The target is a PaaX family transcriptional regulator.

Target sequence: MLAVFSVPEAERNKRHVLRSRLAGLGFGSAAPGVWIAPAHHHEETRHTLERLQLAPYVDLFRGEHLGFAPTAEAVARWWDLASLAKQHEAFLDRHEPVLRAWQARASTPPDEAYRDHLLALDSWRRLPYADPGLPPHLLPDDWPGARSAEVFRALDERLGEAGRGFVSGAGVG

Starting minibinder sequence: SEKEEKEIENFLLEELVHEMLVEYFLKKAYEYRKEGKSYEEFKKDQEPVFEKLDELYGYLDEDDEEDREYFKKGLKKLFQ

Folding the sequences together gives this model.
Amino acid sequence: MLAVFSVPEAERNKRHVLRSRLAGLGFGSAAPGVWIAPAHHHEETRHTLERLQLAPYVDLFRGEHLGFAPTAEAVARWWDLASLAKQHEAFLDRHEPVLRAWQARASTPPDEAYRDHLLALDSWRRLPYADPGLPPHLLPDDWPGARSAEVFRALDERLGEAGRGFVSGAGVG
Amino acid sequence: SEKEEKEIENFLLEELVHEMLVEYFLKKAYEYRKEGKSYEEFKKDQEPVFEKLDELYGYLDEDDEEDREYFKKGLKKLFQ
């Protein structure tokens, strides 16, 4: 997915907000005013831009990279893959041991489940700021993002009901 | 421009500070609970930082309301 934006000089503040929001959605930068993300995020991107009243400044295009070089090389120019890998590795260093500890336990104390679920949600929510979930064939071998996603989903599945029940008071017994 | 780059940097820095504050509050809440202190003592002692965290959550749009409620209600529940 290609996002091309043009903001009139008189509305420069909206240009800054738009760049900030696209970066926060994990878009890569191909050129000034030209941003790239996987096409499967089209609806989420559209809804976000419409809600923020930024849609008038952006044209969204669906298409394929035809390029003169392999797409994986272009992806490495558009995103800082080394930085993304480090962020995924930091997530794994922090949360994989927590998952293993929970998998070894039979009980799910609601307050401990809330703590670890909230921390995983917060870390995971922050992690995609620069990673829109790029297709695996465009990423380096041994990309840590797939493992990060597995760890997060396992934690959410293991802890989510207990954590939400703790907050709502459903488990007051 | 430099101004544009600084605004983007400030946004990303604020997101990082928010993540650090969530972890800080959870750690402090568990320390207070272990010492037998109340939520009201925790809230009073942490008020300036809690107000800053509330500002950072308010900086984000309405999409984060569920996350804010999960965080704030859960913190209070830890003292029950």

All structures and binding outcomes here are computer predictions rather than measurements.

What do E23D and Y30E, both in the binder's first helix, do to the starting design? Computed binding stays about level, so the start remains the current lead. The shorter Asp23 keeps the salt bridge to target Arg94 but leaves target Leu119. Glu30 gives up tyrosine's hydrogen bond to the target's Asp111 backbone and its packing against Arg115. The pose shifts and other salt bridges break, so the contacts do not explain the tie.

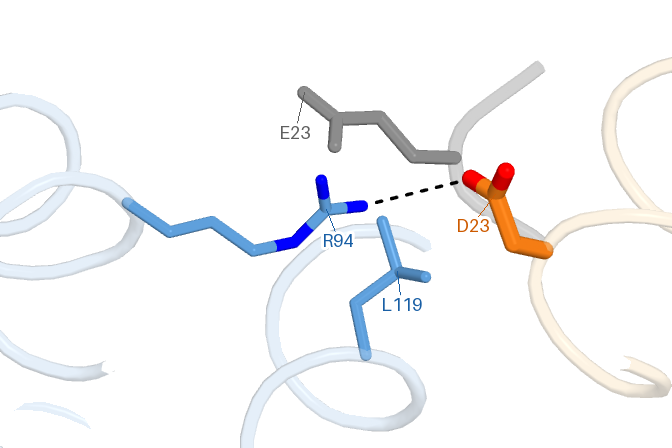
E23D near target Arg94 and Leu119, with the old side chain gray, the new one orange and target residues blue. The close-ups each come from a single predicted structure, whose polar contacts are dashed; the description keeps to bonds found in a majority of the models.

How does a design with P48K in helix 2 and K73E in helix 3 fare? The pair is expected to enhance affinity and becomes the current lead. Position 48 has no steady target contact, and Glu73 only grazes target Val167, where lysine packed. In a shifted pose, binder Glu19 gains bonds to target Arg94 and Ser123. Removing proline may steady the helix, though this design cannot separate the two mutations.

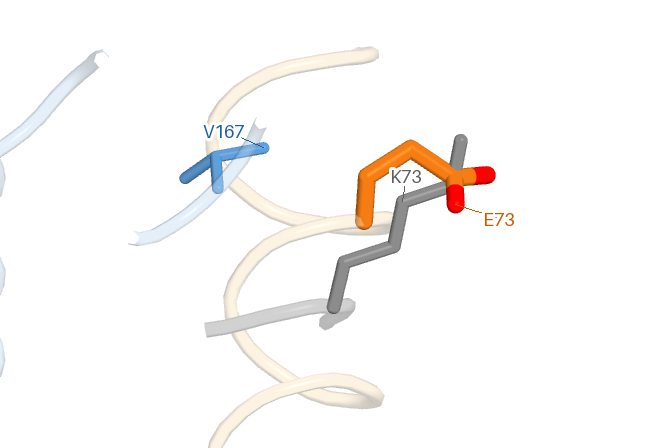
K73E beside target Val167.

What follows from D67E and K77L in helix 3? Computed binding goes down. Leu77 lies against target Phe166 and Val167, as lysine did. Glu67 retains the salt bridge to target Arg125, but its longer side chain brings negative charge near target Asp122, a possible source of repulsion.

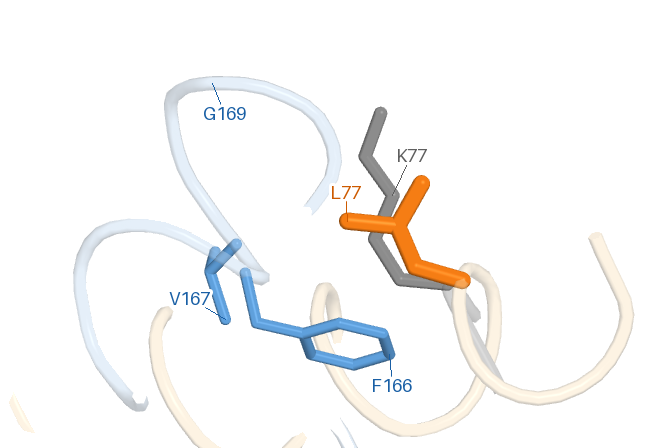
K77L with target Phe166, Val167 and Gly169.

What if E23D is paired with K48P? This is expected to reduce affinity. Asp23 again holds target Arg94 and loses Leu119, while binder Glu19 loses its hydrogen bond to target Ser123. Pro48 makes no steady contact, but proline lacks the backbone hydrogen that helices rely on, which may contribute.

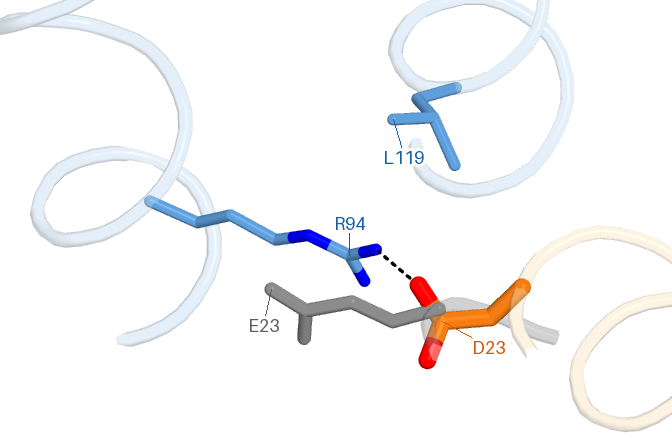
E23D alongside target Arg94 and Leu119.

Does E73I alone change anything? Predicted affinity hardly moves, and the current lead stands. Isoleucine packs against target Val167, which glutamate only brushed, while binder Glu23 and Leu26 lose some packing. The added hydrophobic contact brings no evident net benefit.

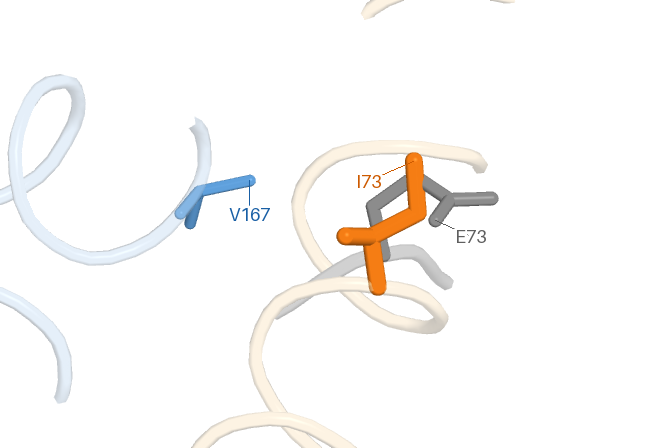
E73I next to target Val167.

What comes of M20Q in helix 1 with D63E in helix 3? Computed binding goes up, and both are kept. Asp63 sat near the like charge of target Glu44, whereas Glu63 rests against target His47 and hydrogen-bonds to it. Trading repulsion for a polar contact could explain the gain, although M20Q, with no steady target contact, may also contribute.

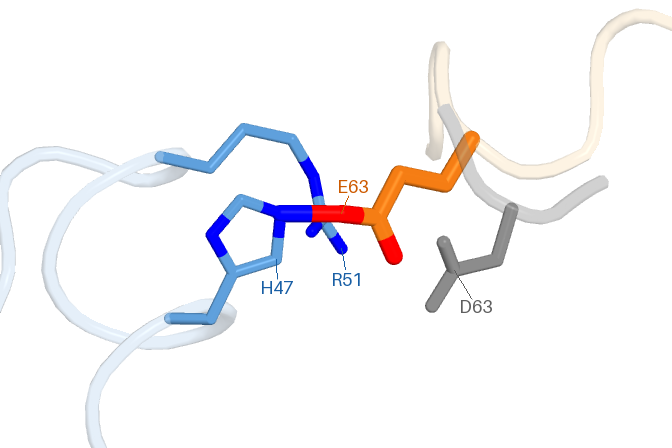
D63E with target His47 and Arg51.

How do K3E and Y30K in helix 1 compare with the current lead? They are expected to reduce affinity. Position 3 engages the target in neither form, and Lys30 loses tyrosine's hold on target Asp111 and Arg115. The salt bridge from binder Glu19 to target Arg94 also goes, so the cost may be spread along the helix.

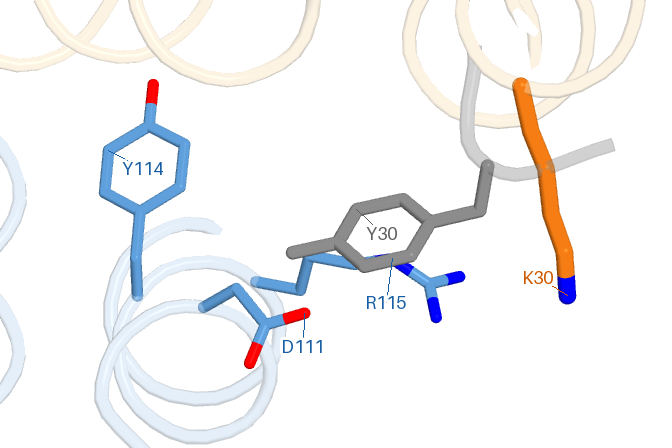
Y30K near target Asp111, Tyr114 and Arg115.

What happens with Y57S in helix 2 and L78F in helix 3? Computed binding goes down sharply, and the binder cannot be placed reliably. In the current lead, Leu78 nestles against target Tyr114 and Phe166, while Tyr57 skims target Asp122. Phenylalanine might crowd its site, or serine might weaken the binder's fold, but there are no trustworthy new contacts to decide.

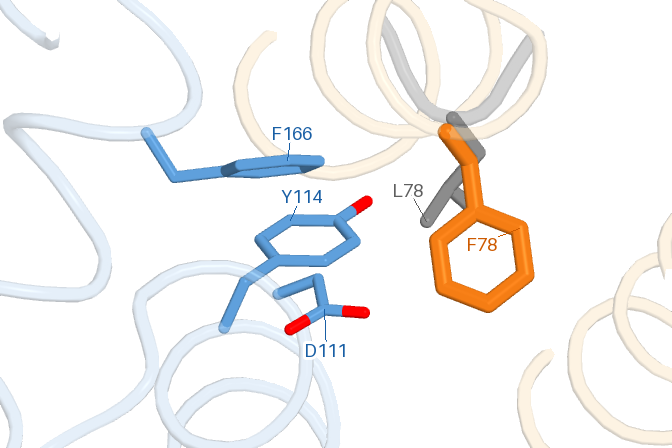
L78F with target Asp111, Tyr114 and Phe166.

What is the effect of L75Y in helix 3? Affinity is expected to stay much the same, and Leu75 is retained. Both residues hydrogen-bond to target Tyr114 through backbone, which probably explains the tolerance, although binder Leu78 loses its packing on that tyrosine.

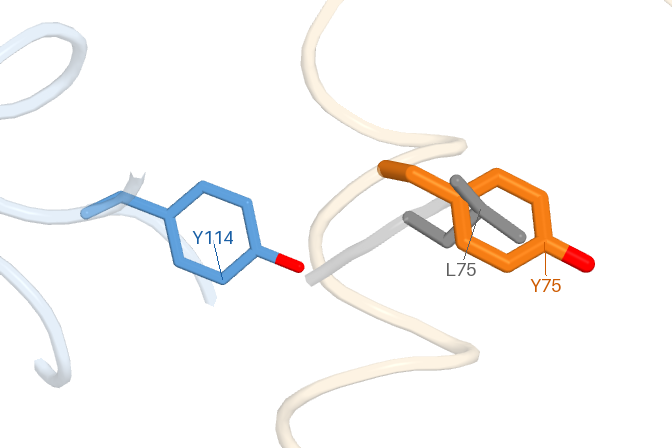
L75Y beside target Tyr114.

Where do H18F and Y30E take the design? Computed binding goes down. In helix 1, Phe18 lies against target Asp122, Arg125 and Arg126 but cannot make histidine's hydrogen bond to Arg126. Glu30 trades tyrosine's contacts for a salt bridge to target Arg115. As the pose shifts, binder Arg33 leaves target Asp111 and approaches the positive Arg115. These costs may outweigh the new contacts.

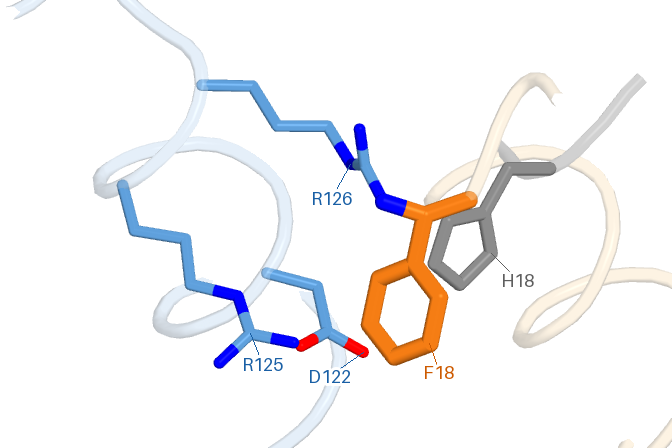
H18F among target Asp122, Arg125 and Arg126.

What about L16E and V22I in helix 1? Together they are expected to enhance affinity, and this design becomes the current lead. Val22 packed against target Asp122, and isoleucine, one carbon larger, also reaches target Leu118. Better hydrophobic filling is a plausible cause, though L16E, which makes no steady target contact, cannot be ruled out.

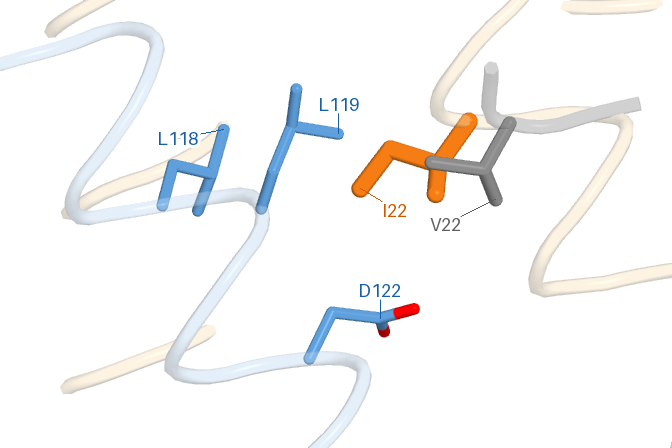
V22I with target Leu118, Leu119 and Asp122.

How does the design respond to E15Y in helix 1 and D67N in helix 3? Its computed binding goes down. Tyr15 loses glutamate's faint contact with target Arg126. Neutral Asn67 cannot keep the salt bridge to target Arg125, a likely cost even though binder Glu62 gains one to target Arg51.

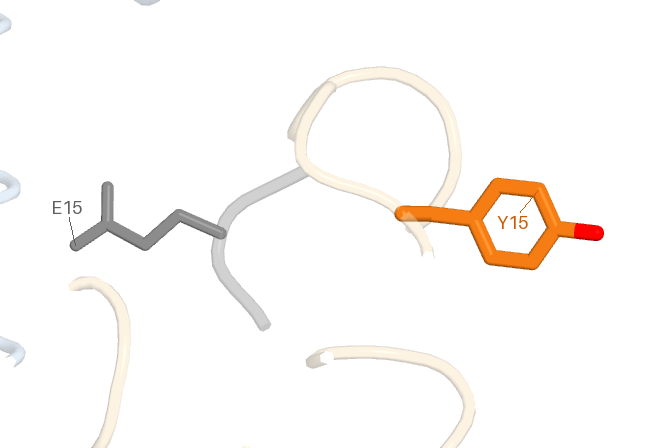
E15Y, with the old binder laid onto the new pose and no target residue close enough to draw.

What does K43M in helix 2 do by itself? It is expected to enhance affinity and is carried forward. Neither side chain has a steady target contact, but binder His18 gains a hydrogen bond to target Asp122. The effect seems indirect, perhaps through the way the binder's helices settle together.

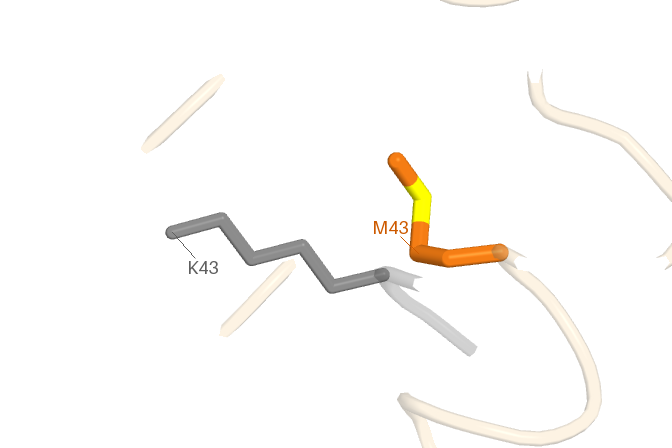
K43M, with no target residue near enough to show.

Do E7L and E19D in helix 1 alter the picture? Computed binding is essentially unchanged, and neither is adopted. Position 7 stays off the interface. Asp19 replaces glutamate's glancing contacts with salt bridges to target Arg94 and Arg126, but its closeness to the negative target Asp122 may cancel the benefit.

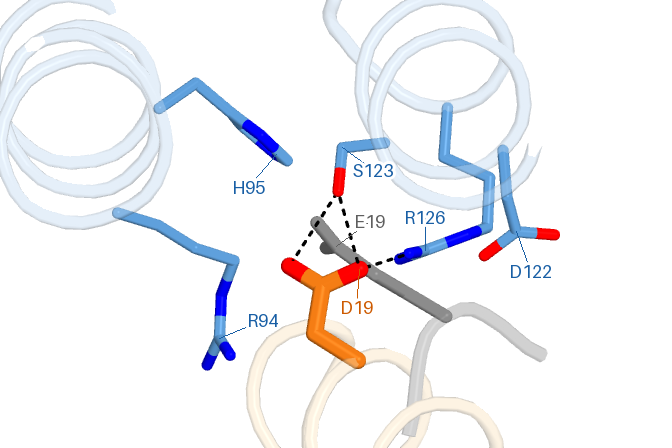
E19D with target Arg94, Asp122, Ser123 and Arg126.

What results from E15W with D64Q? Predicted affinity holds about steady, so the current lead stays. Trp15 only brushes target Arg21 and Arg126, where glutamate had no lasting contact. In helix 3, Gln64 packs against target Arg125, which aspartate grazed. These additions may be too superficial to matter.

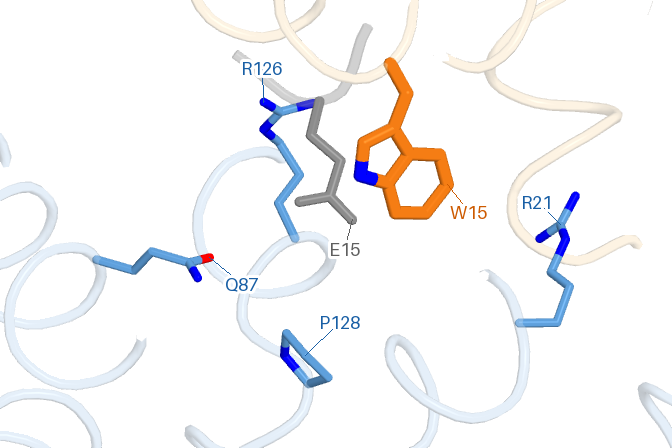
E15W near target Arg21 and Arg126.

How do E23W and Y30T turn out? They are expected to reduce affinity greatly. Trp23 forfeits the salt bridge to target Arg94 and scarcely meets Leu119. The small Thr30 loses the hydrogen bond to target Asp111 and most contact with Arg115. Both Asp23 designs kept the Arg94 bridge and suffered less or not at all, hinting that this charge matters, though neither mutation is tested alone.

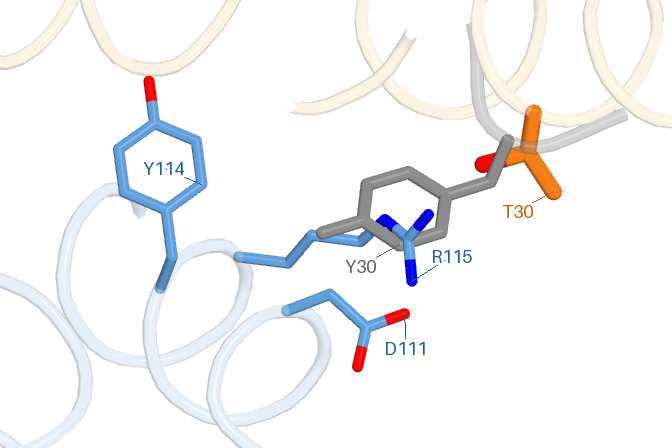
Y30T with target Asp111, Tyr114 and Arg115.

What do E4I in helix 1 and E73K in helix 3 bring? Computed binding stays about the same, and neither is kept. Position 4 has no steady contact either way, while Lys73 restores packing against target Val167. The tolerance at position 73 suggests that P48K mattered more than K73E in their earlier joint gain.

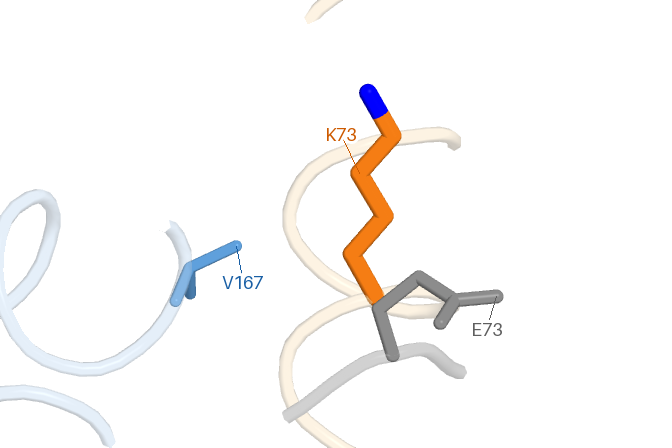
E73K beside target Val167.

The best design overall carries L16E, M20Q, V22I, K43M, P48K, D63E and K73E, and its predicted binding is far better than that of the start.

Final sequence: SEKEEKEIENFLLEEEVHEQLIEYFLKKAYEYRKEGKSYEEFMKDQEKVFEKLDELYGYLDEEDEEDREYFKEGLKKLFQ

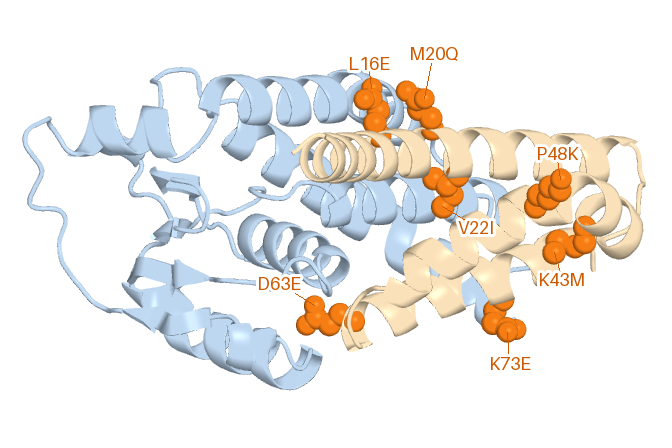
The final complex, with the target pale blue, the binder pale orange and side chains that differ from the start as orange spheres.

The predictions favor a binder that covers the target's hydrophobic patch with two helices. From helix 1, Ile22 and Leu26 meet target Leu118, with Leu26 also reaching Leu119. From helix 3, aromatic Tyr70 settles among target Tyr114, His117, Leu118, Leu121 and Val167. Binder Phe71, Lys77 and Leu78 extend the packing, and Leu75 adds a backbone hydrogen bond.

Around that patch, the predictions favor complementary polar groups: acids at binder positions 23, 61 and 67 for target Arg94, Arg21 and Arg51, and Arg125 respectively, binder Arg33 for target Asp111, and binder His18 for hydrogen bonds to target Asp122 and Arg126. Tyrosine is the safest choice at binder position 30, although one design loses it without a predicted penalty. Off the interface, methionine is favored over lysine at 43, and proline at 48 is probably best avoided. The paired mutations also caution against removing the acids at 23 or 67, bringing negative charge near target Asp122, and combining a bulkier residue at 78 with a small one at 57.